Client: The target is a glutathione S-transferase from Isoptericola, possibly just one domain of it: MPTIWHLTDPDTWTQAQVRGVFSESTRGASIEQVGFLHGSYADQLALVTSFVYGDVTGPMVALGIDPVLLLARGLEVREEPGDPDDRTHFPHVHGGDLPLDVITKVIPVTVTDGVLGGWALSRGPGD

The starting binder is a nanobody: EVQLVESGGGVVQPGGSLRLSCVASRIDISIYLMAWYRQTPGNQRDWLATINSGGKTKYADSVKGRFTVSRDNAKNTVYLQMNSLRPEDTALYYCRDFTRGYWGQGTLVTVSS

The predicted pose of the binder on its target:
């Protein structure tokens, strides 16, 4: 099962570590508000960056979420449409806020005018 | 309650122009991907255009070069400028806040000779 990635800003990640849970669904909206966490596979992260962070230039953090640990914690991954044309399916995480121990990778990245930099991972086992 | 309200629809001759507006309330759309769709009777909504928070746009092939999406974040508004209108552009036009999944009620555009 491929790693599920979630792009967030460093301050949001810092606050999640203080609180002990990760509660962001996507920029500007919580998991509680939306009903699930917006995730992406590695080869989808650049597209998501353009959707969500088009006005942003600066350091960001890519959080790697282990889907096996998600299941063990009672959370569920659903493949659902996540683009305006309904042609691309994304891994959405249902079931509530994420306990931090399901987040097993933390990769600093850069965004320049909505373009993801420093990202070379592709979808696959053990990405 | 979040609301998206489209306006600016009407009747126009082929080759004419219209500008649609989508005003959002109780959500700040400045950080969200916004989109326009249209629907004819008996069909699914067709995606037309998106504009991201940085103002970068994408268009469906059927409208590329004729339609322009823009945003005015100070007015919490998204626009669709429609030029060179054709009878096949007759439809109910919707805006969408893609992040939260909200839809407006639509505004009718009729292009008739």
């Amino acid at each position: 099962m491929p790693t599920i990635w979630h792009l967030t800003d460093p301050d949001t990640w810092t606050q999640a570590q203080v609180r002990g849970v990760f509660s962001e669904s996507t920029r500007g909206a919580s998991i509680e508000q939306v009903g699930f966490l917006h995730g992406s596979y590695a080869d989808q992260l650049a597209l998501v960056t353009s959707f969500v962070y088009g006005d942003v230039t600066g350091p960001m953090v890519a959080l790697g979420i282990d889907p096996v640990l998600l299941l063990a914690r009672g959370l569920e991954v659903r493949e659902e449409p996540g683009d305006p044309d309904d042609r691309t399916h994304f891994p959405h995480v249902h079931g509530g806020d994420l306990p931090l121990d399901v987040i097993t990778k933390v990769i600093p990245v850069t965004v320049t005018d909505g373009v993801l930099g420093g990202w070379a991972l592709s979808r696959g086992p053990g990405d | 309650e979040v609301q998206l309200v489209e306006s600016g629809g009407g009747v126009v001759q082929p080759g004419g122009s219209l500008r649609l507006s989508c005003v959002a309330s109780r959500i700040d759309i400045s950080i969200y991907l916004m989109a326009w769709y249209r629907q004819t009777p008996g069909n699914q909504r067709d995606w037309l255009a998106t504009i991201n928070s940085g103002g970068k746009t994408k268009y469906a092939d059927s409208v590329k070069g004729r339609f322009t999406v823009s945003r005015d974040n100070a007015k919490n508004t998204v626009y669709l400028q429609m030029n060179s209108l054709r009878p096949e552009d007759t439809a109910l036009y919707y805006c969408r806040d893609f992040t939260r999944g909200y839809w407006g009620q639509g505004t009718l555009v009729t292009v008739s000779s």

Where do they meet?

Consultant: The site combines the target's loops at 26–29, 53–55 and 82–86 with H38 and helical residues such as Q33, V34 and F51. The nanobody uses all three CDR loops, plus framework residues Y37 and W47 against target P84. Numbering runs sequentially along each chain, without an antibody scheme. Every structure and outcome here is computed, and none is measured.

Client: What does S to T at position 53 of the binder do?

Consultant: It is predicted to weaken binding relative to the starting design, our incumbent. This CDR2 serine hydrogen-bonds to the backbone of target G54 and D55 and to the D55 side chain. With threonine, the binder has no reliable placement. The hydroxyl survives, so the added methyl may crowd a close fit.

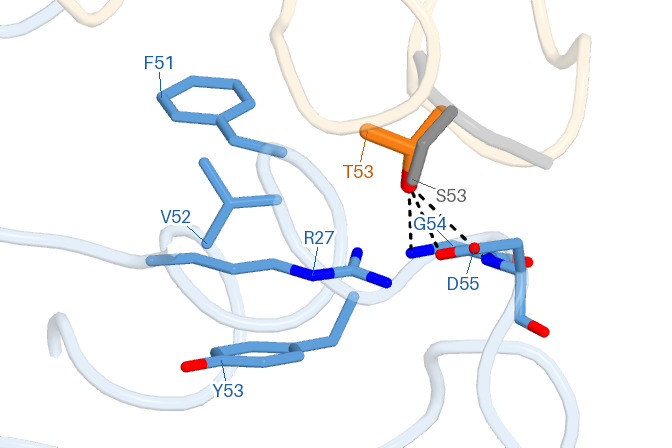
S to T at position 53 beside target G54 and D55, with the old side chain gray, the new one orange and target residues blue. The close-ups each come from a single predicted structure, whose polar contacts are dashed; the text goes by what most predictions agree on, which may be fewer bonds.

Client: And F to T at position 98?

Consultant: The modelled interaction gets much weaker. In CDR3, the phenylalanine rests against target G82, D83 and P84, whereas the threonine design cannot be positioned with confidence. A small polar side chain probably cannot replace the ring's broad surface.

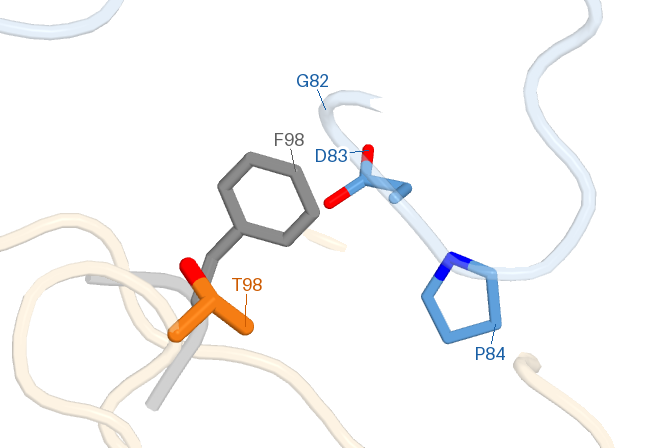
F to T at position 98, with target G82, D83 and P84.

Client: What about Y to W at position 32 with G to I at position 54?

Consultant: The pair is predicted to be damaging. Binder Y32, in CDR1, hydrogen-bonds to the target's G28 backbone, and binder G54, in CDR2, only grazes target G54 and D55. Both replacements add bulk, and the resulting arrangement is uncertain. Either could be responsible.

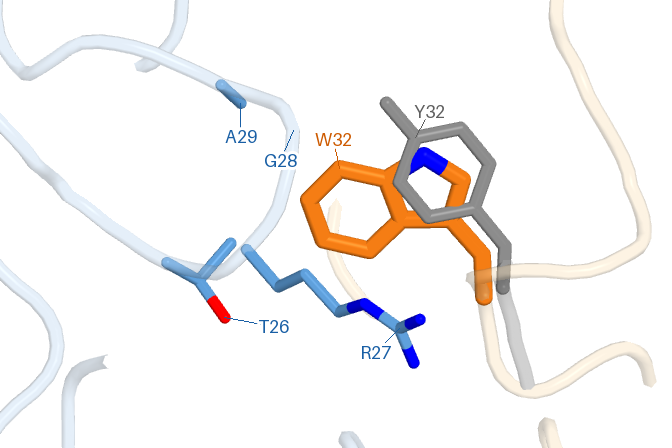
Y to W at position 32, overlaid on the earlier design's pose, near target R27 and G28.

Client: How does L to I at position 33 fare?

Consultant: It is predicted to be tolerated, with essentially no change, so the incumbent stays. This CDR1 leucine touches target F51, and isoleucine reaches V52 as well. Binder N52 gains a hydrogen bond to the F51 backbone, while binder Y37 and S53 lose theirs to the backbones of P84 and D55. The gains and losses seem to cancel.

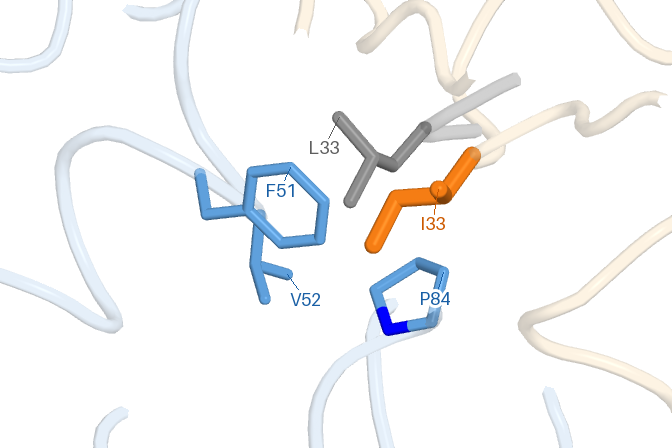
L to I at position 33, with target F51, V52 and P84.

Client: Suppose we combine Y to H at position 32 and R to Y at position 100?

Consultant: That is predicted to strengthen binding, and it becomes the incumbent. Histidine gives up the bond to target G28 and finds no lasting partner. In CDR3, arginine lay against target A29, while tyrosine lies against Q33 and V34, where a ring could cover nonpolar surface. Binder S53 also gains hydrogen bonds to the backbone of target F51 and V52, though it loses some contact with D55. This design cannot apportion credit between the replacements.

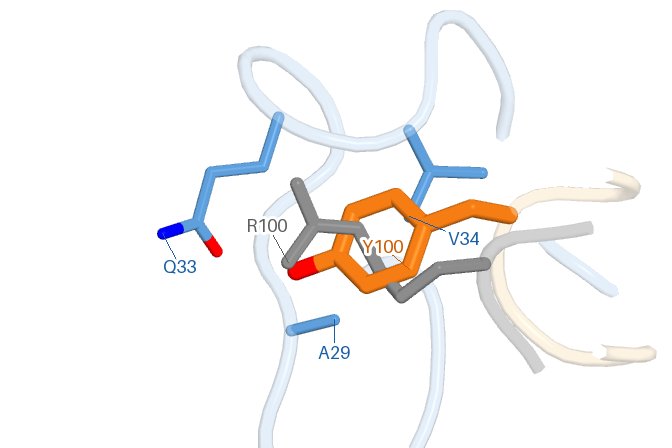
R to Y at position 100, with target A29, Q33 and V34.

Client: What happens with G to P at position 54?

Consultant: It is predicted to destabilize the complex severely. The binder's glycine hardly meets target G54 and D55, yet proline leaves no dependable binding mode. Proline restricts the backbone and lacks an amide hydrogen, so it may distort the turn that presents binder S53.

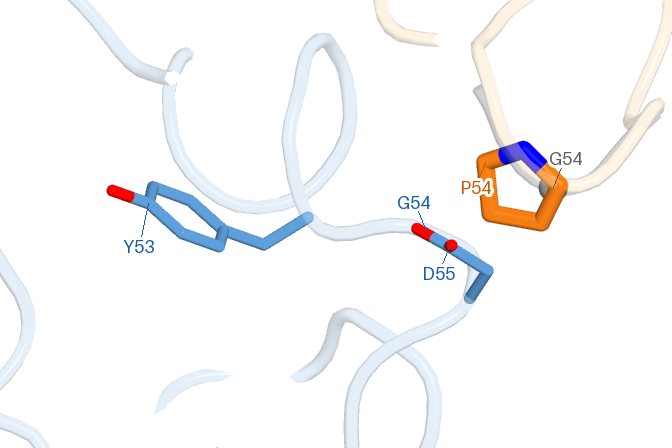
G to P at position 54, overlaid on the earlier design's pose, near target Y53, G54 and D55.

Client: And I to L at position 31 together with F to W at position 98?

Consultant: The modelled interaction gets weaker. In the incumbent, CDR1's I31 leans on target R27, and F98 on the stretch from G82 to P84. With both replaced, the binder's position is too doubtful to read new contacts, and neither replacement can be singled out.

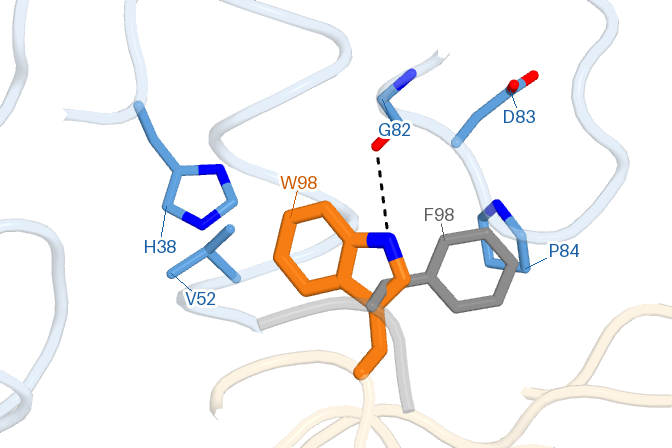
F to W at position 98, with target H38, V52, G82, D83 and P84.

Client: What about R to G at position 96?

Consultant: Binding is predicted to weaken. This CDR3 arginine forms a salt bridge with target D86, and glycine makes no stable contact. Binder L33 and W47 pick up contacts with target P84 and D85, but binder S53 loses its backbone bond to F51. The extra packing apparently cannot make up for these losses.

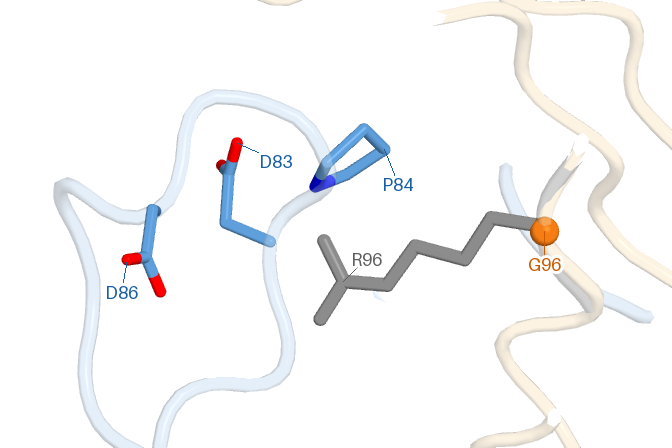
R to G at position 96, with target D83, P84 and D86.

Client: How about N to Y at position 52?

Consultant: That replacement is predicted to be damaging. The CDR2 asparagine hydrogen-bonds to the target's S50 backbone and nestles against F51. Tyrosine yields no trustworthy placement, perhaps because its polar tip lies too far out to keep that bond.

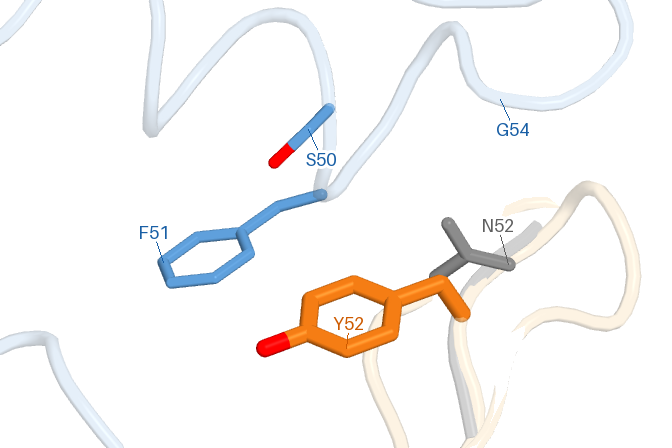
N to Y at position 52, overlaid on the earlier design's pose, near target S50, F51 and G54.

Client: What does H to D at position 32 do?

Consultant: It is predicted to be advantageous, and this design takes over as incumbent. Neither histidine nor aspartate touches the target consistently, so the contacts don't explain the gain.

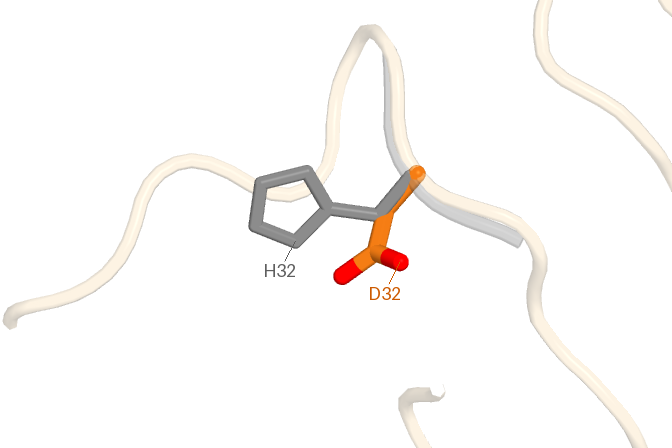
H to D at position 32, with no target residue close enough to be drawn.

Client: And F to W at position 98, alone on this incumbent?

Consultant: The modelled interaction gets stronger, so the tryptophan is carried forward. Phenylalanine lay along target G82, D83 and P84. Tryptophan instead packs against T26, H38, V48, F51 and V52, and hydrogen-bonds to the G82 backbone. Binder L33 and W47 add contacts with P84 and D85. The larger ring seems to fill a mostly nonpolar pocket while its NH finds a partner. The earlier design with this tryptophan had leucine at 31 and histidine at 32, and either difference could explain the contrast.

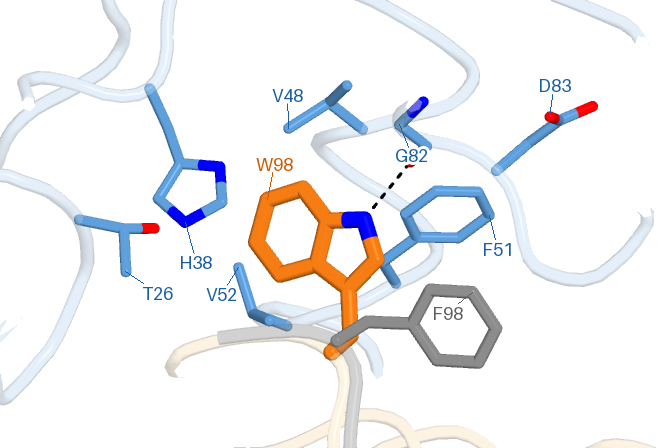
F to W at position 98, with target T26, H38, V48, F51, V52 and G82.

Client: What about T to H at position 99?

Consultant: It is predicted to destabilize the complex. This CDR3 threonine touches target T26, and its backbone hydrogen-bonds to H38. Histidine keeps both, adds packing with R27 and V52, and bonds to the R27 backbone. However, binder W98 loses contact with T26, so the added contacts may come at the expense of the tryptophan's fit.

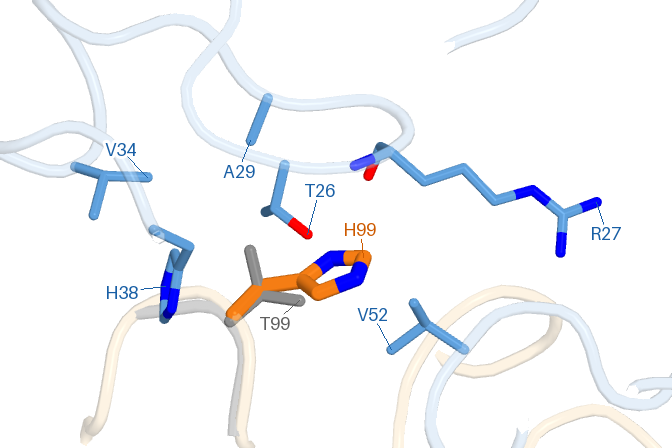
T to H at position 99, with target T26, R27, H38 and V52.

Client: Suppose we pair T to I at position 50 with S to Y at position 53?

Consultant: Together they are predicted to weaken binding greatly. Binder residue 50 moves from target P84 to F51. Serine 53 had hydrogen bonds along the target backbone from F51 to G54 and to the D55 side chain, whereas tyrosine merely rests against R27 and V52. The whole binder shifts, gaining some packing but losing its I31 contact with target R27 and its N52 bond to target S50. Losing the serine's network is a plausible cause, though the isoleucine may contribute.

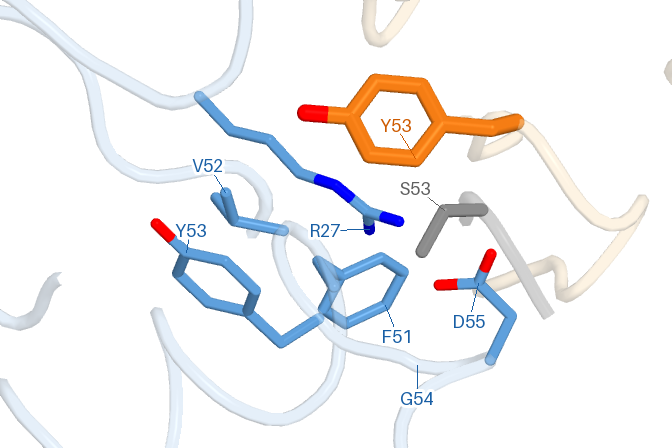
S to Y at position 53, with target R27, F51, V52 and D55.

Client: How does Y to K at position 100 fare?

Consultant: The modelled interaction becomes far weaker. Tyrosine covers target A29, Q33 and V34, while lysine only brushes G28 and A29. Across the interface, binder S53 also loses its bonds to the F51 and V52 backbone. As the starting design had arginine here, the patch appears to prefer a ring to a flexible, positively charged chain.

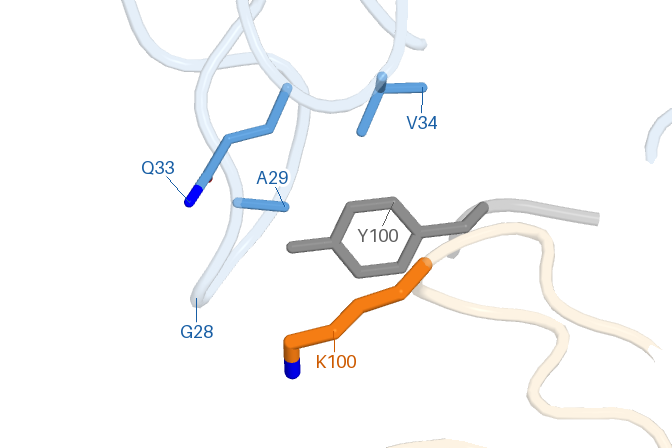
Y to K at position 100, with target G28, A29, Q33 and V34.

Client: And T to N at position 99?

Consultant: Weaker binding is predicted. Asparagine still touches target T26, but the backbone bond to H38 disappears, as does binder S53's bond to the target's Y53 backbone. Considering histidine too, threonine's compact, branched shape may best position this part of CDR3.

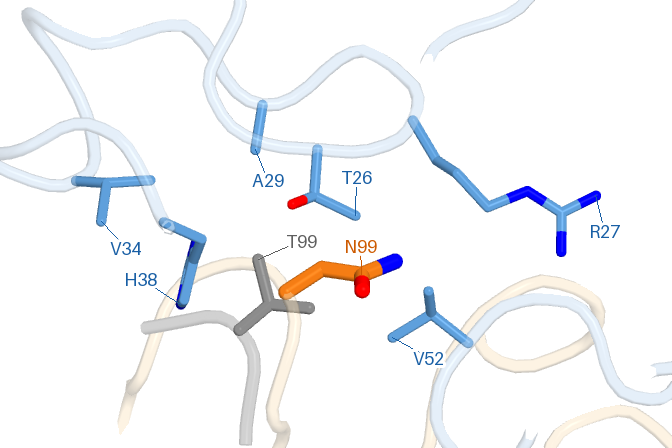
T to N at position 99, with target T26, R27 and H38.

Client: What about S to G at position 53?

Consultant: It is predicted to be highly damaging. The serine's hydrogen-bond network vanishes, leaving glycine in faint contact with target F51 and D55, and binder N52 comes away from F51. Alongside threonine and tyrosine, this suggests the position needs a hydroxyl on a very small side chain.

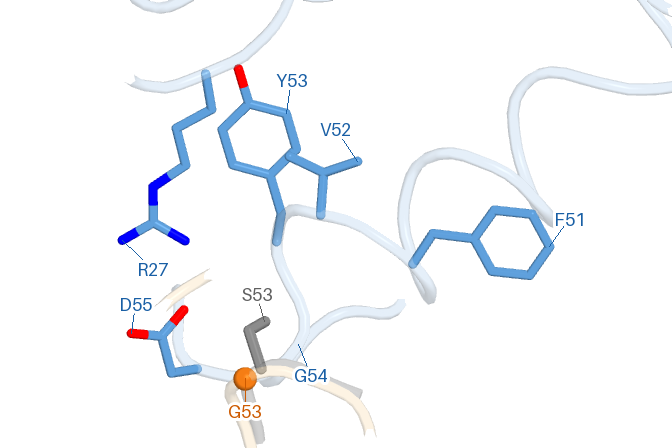
S to G at position 53, with target F51, V52, Y53, G54 and D55.

Client: Which design is best overall?

Consultant: The one carrying Y to D at position 32, F to W at position 98 and R to Y at position 100. It is predicted to bind far more strongly than the start, with a confidently modelled interface: EVQLVESGGGVVQPGGSLRLSCVASRIDISIDLMAWYRQTPGNQRDWLATINSGGKTKYADSVKGRFTVSRDNAKNTVYLQMNSLRPEDTALYYCRDWTYGYWGQGTLVTVSS

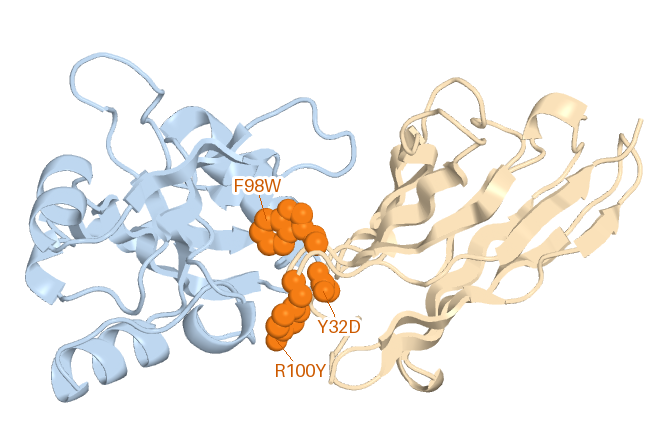
The whole final complex, with the target pale blue, the binder pale orange and side chains that differ from the start as orange spheres.

Client: So what does this target want from a binder?

Consultant: The predictions favor two aromatic side chains in CDR3: tryptophan at 98, among target T26, H38, V48, F51 and V52, and tyrosine at 100, over A29, Q33 and V34. Between them they prefer threonine at 99, and nearby an arginine at 96 to pair with target D86.

In CDR2 they favor small polar residues that bond to the target backbone, asparagine at 52 and especially serine at 53, followed by glycine at 54. Position 33 accepts leucine or isoleucine against target F51. Aspartate is preferred to histidine at 32, for no visible reason. Binder Y37, W47 and T50 surround target P84, and I31 meets R27, though none is varied alone.

The predictions argue against enlarging 52 or 53, removing the side chain at 53 or 96, proline at 54, a small polar residue at 98 and lysine at 100. They also warn against judging a replacement by its added contacts alone, since its neighbors may lose theirs.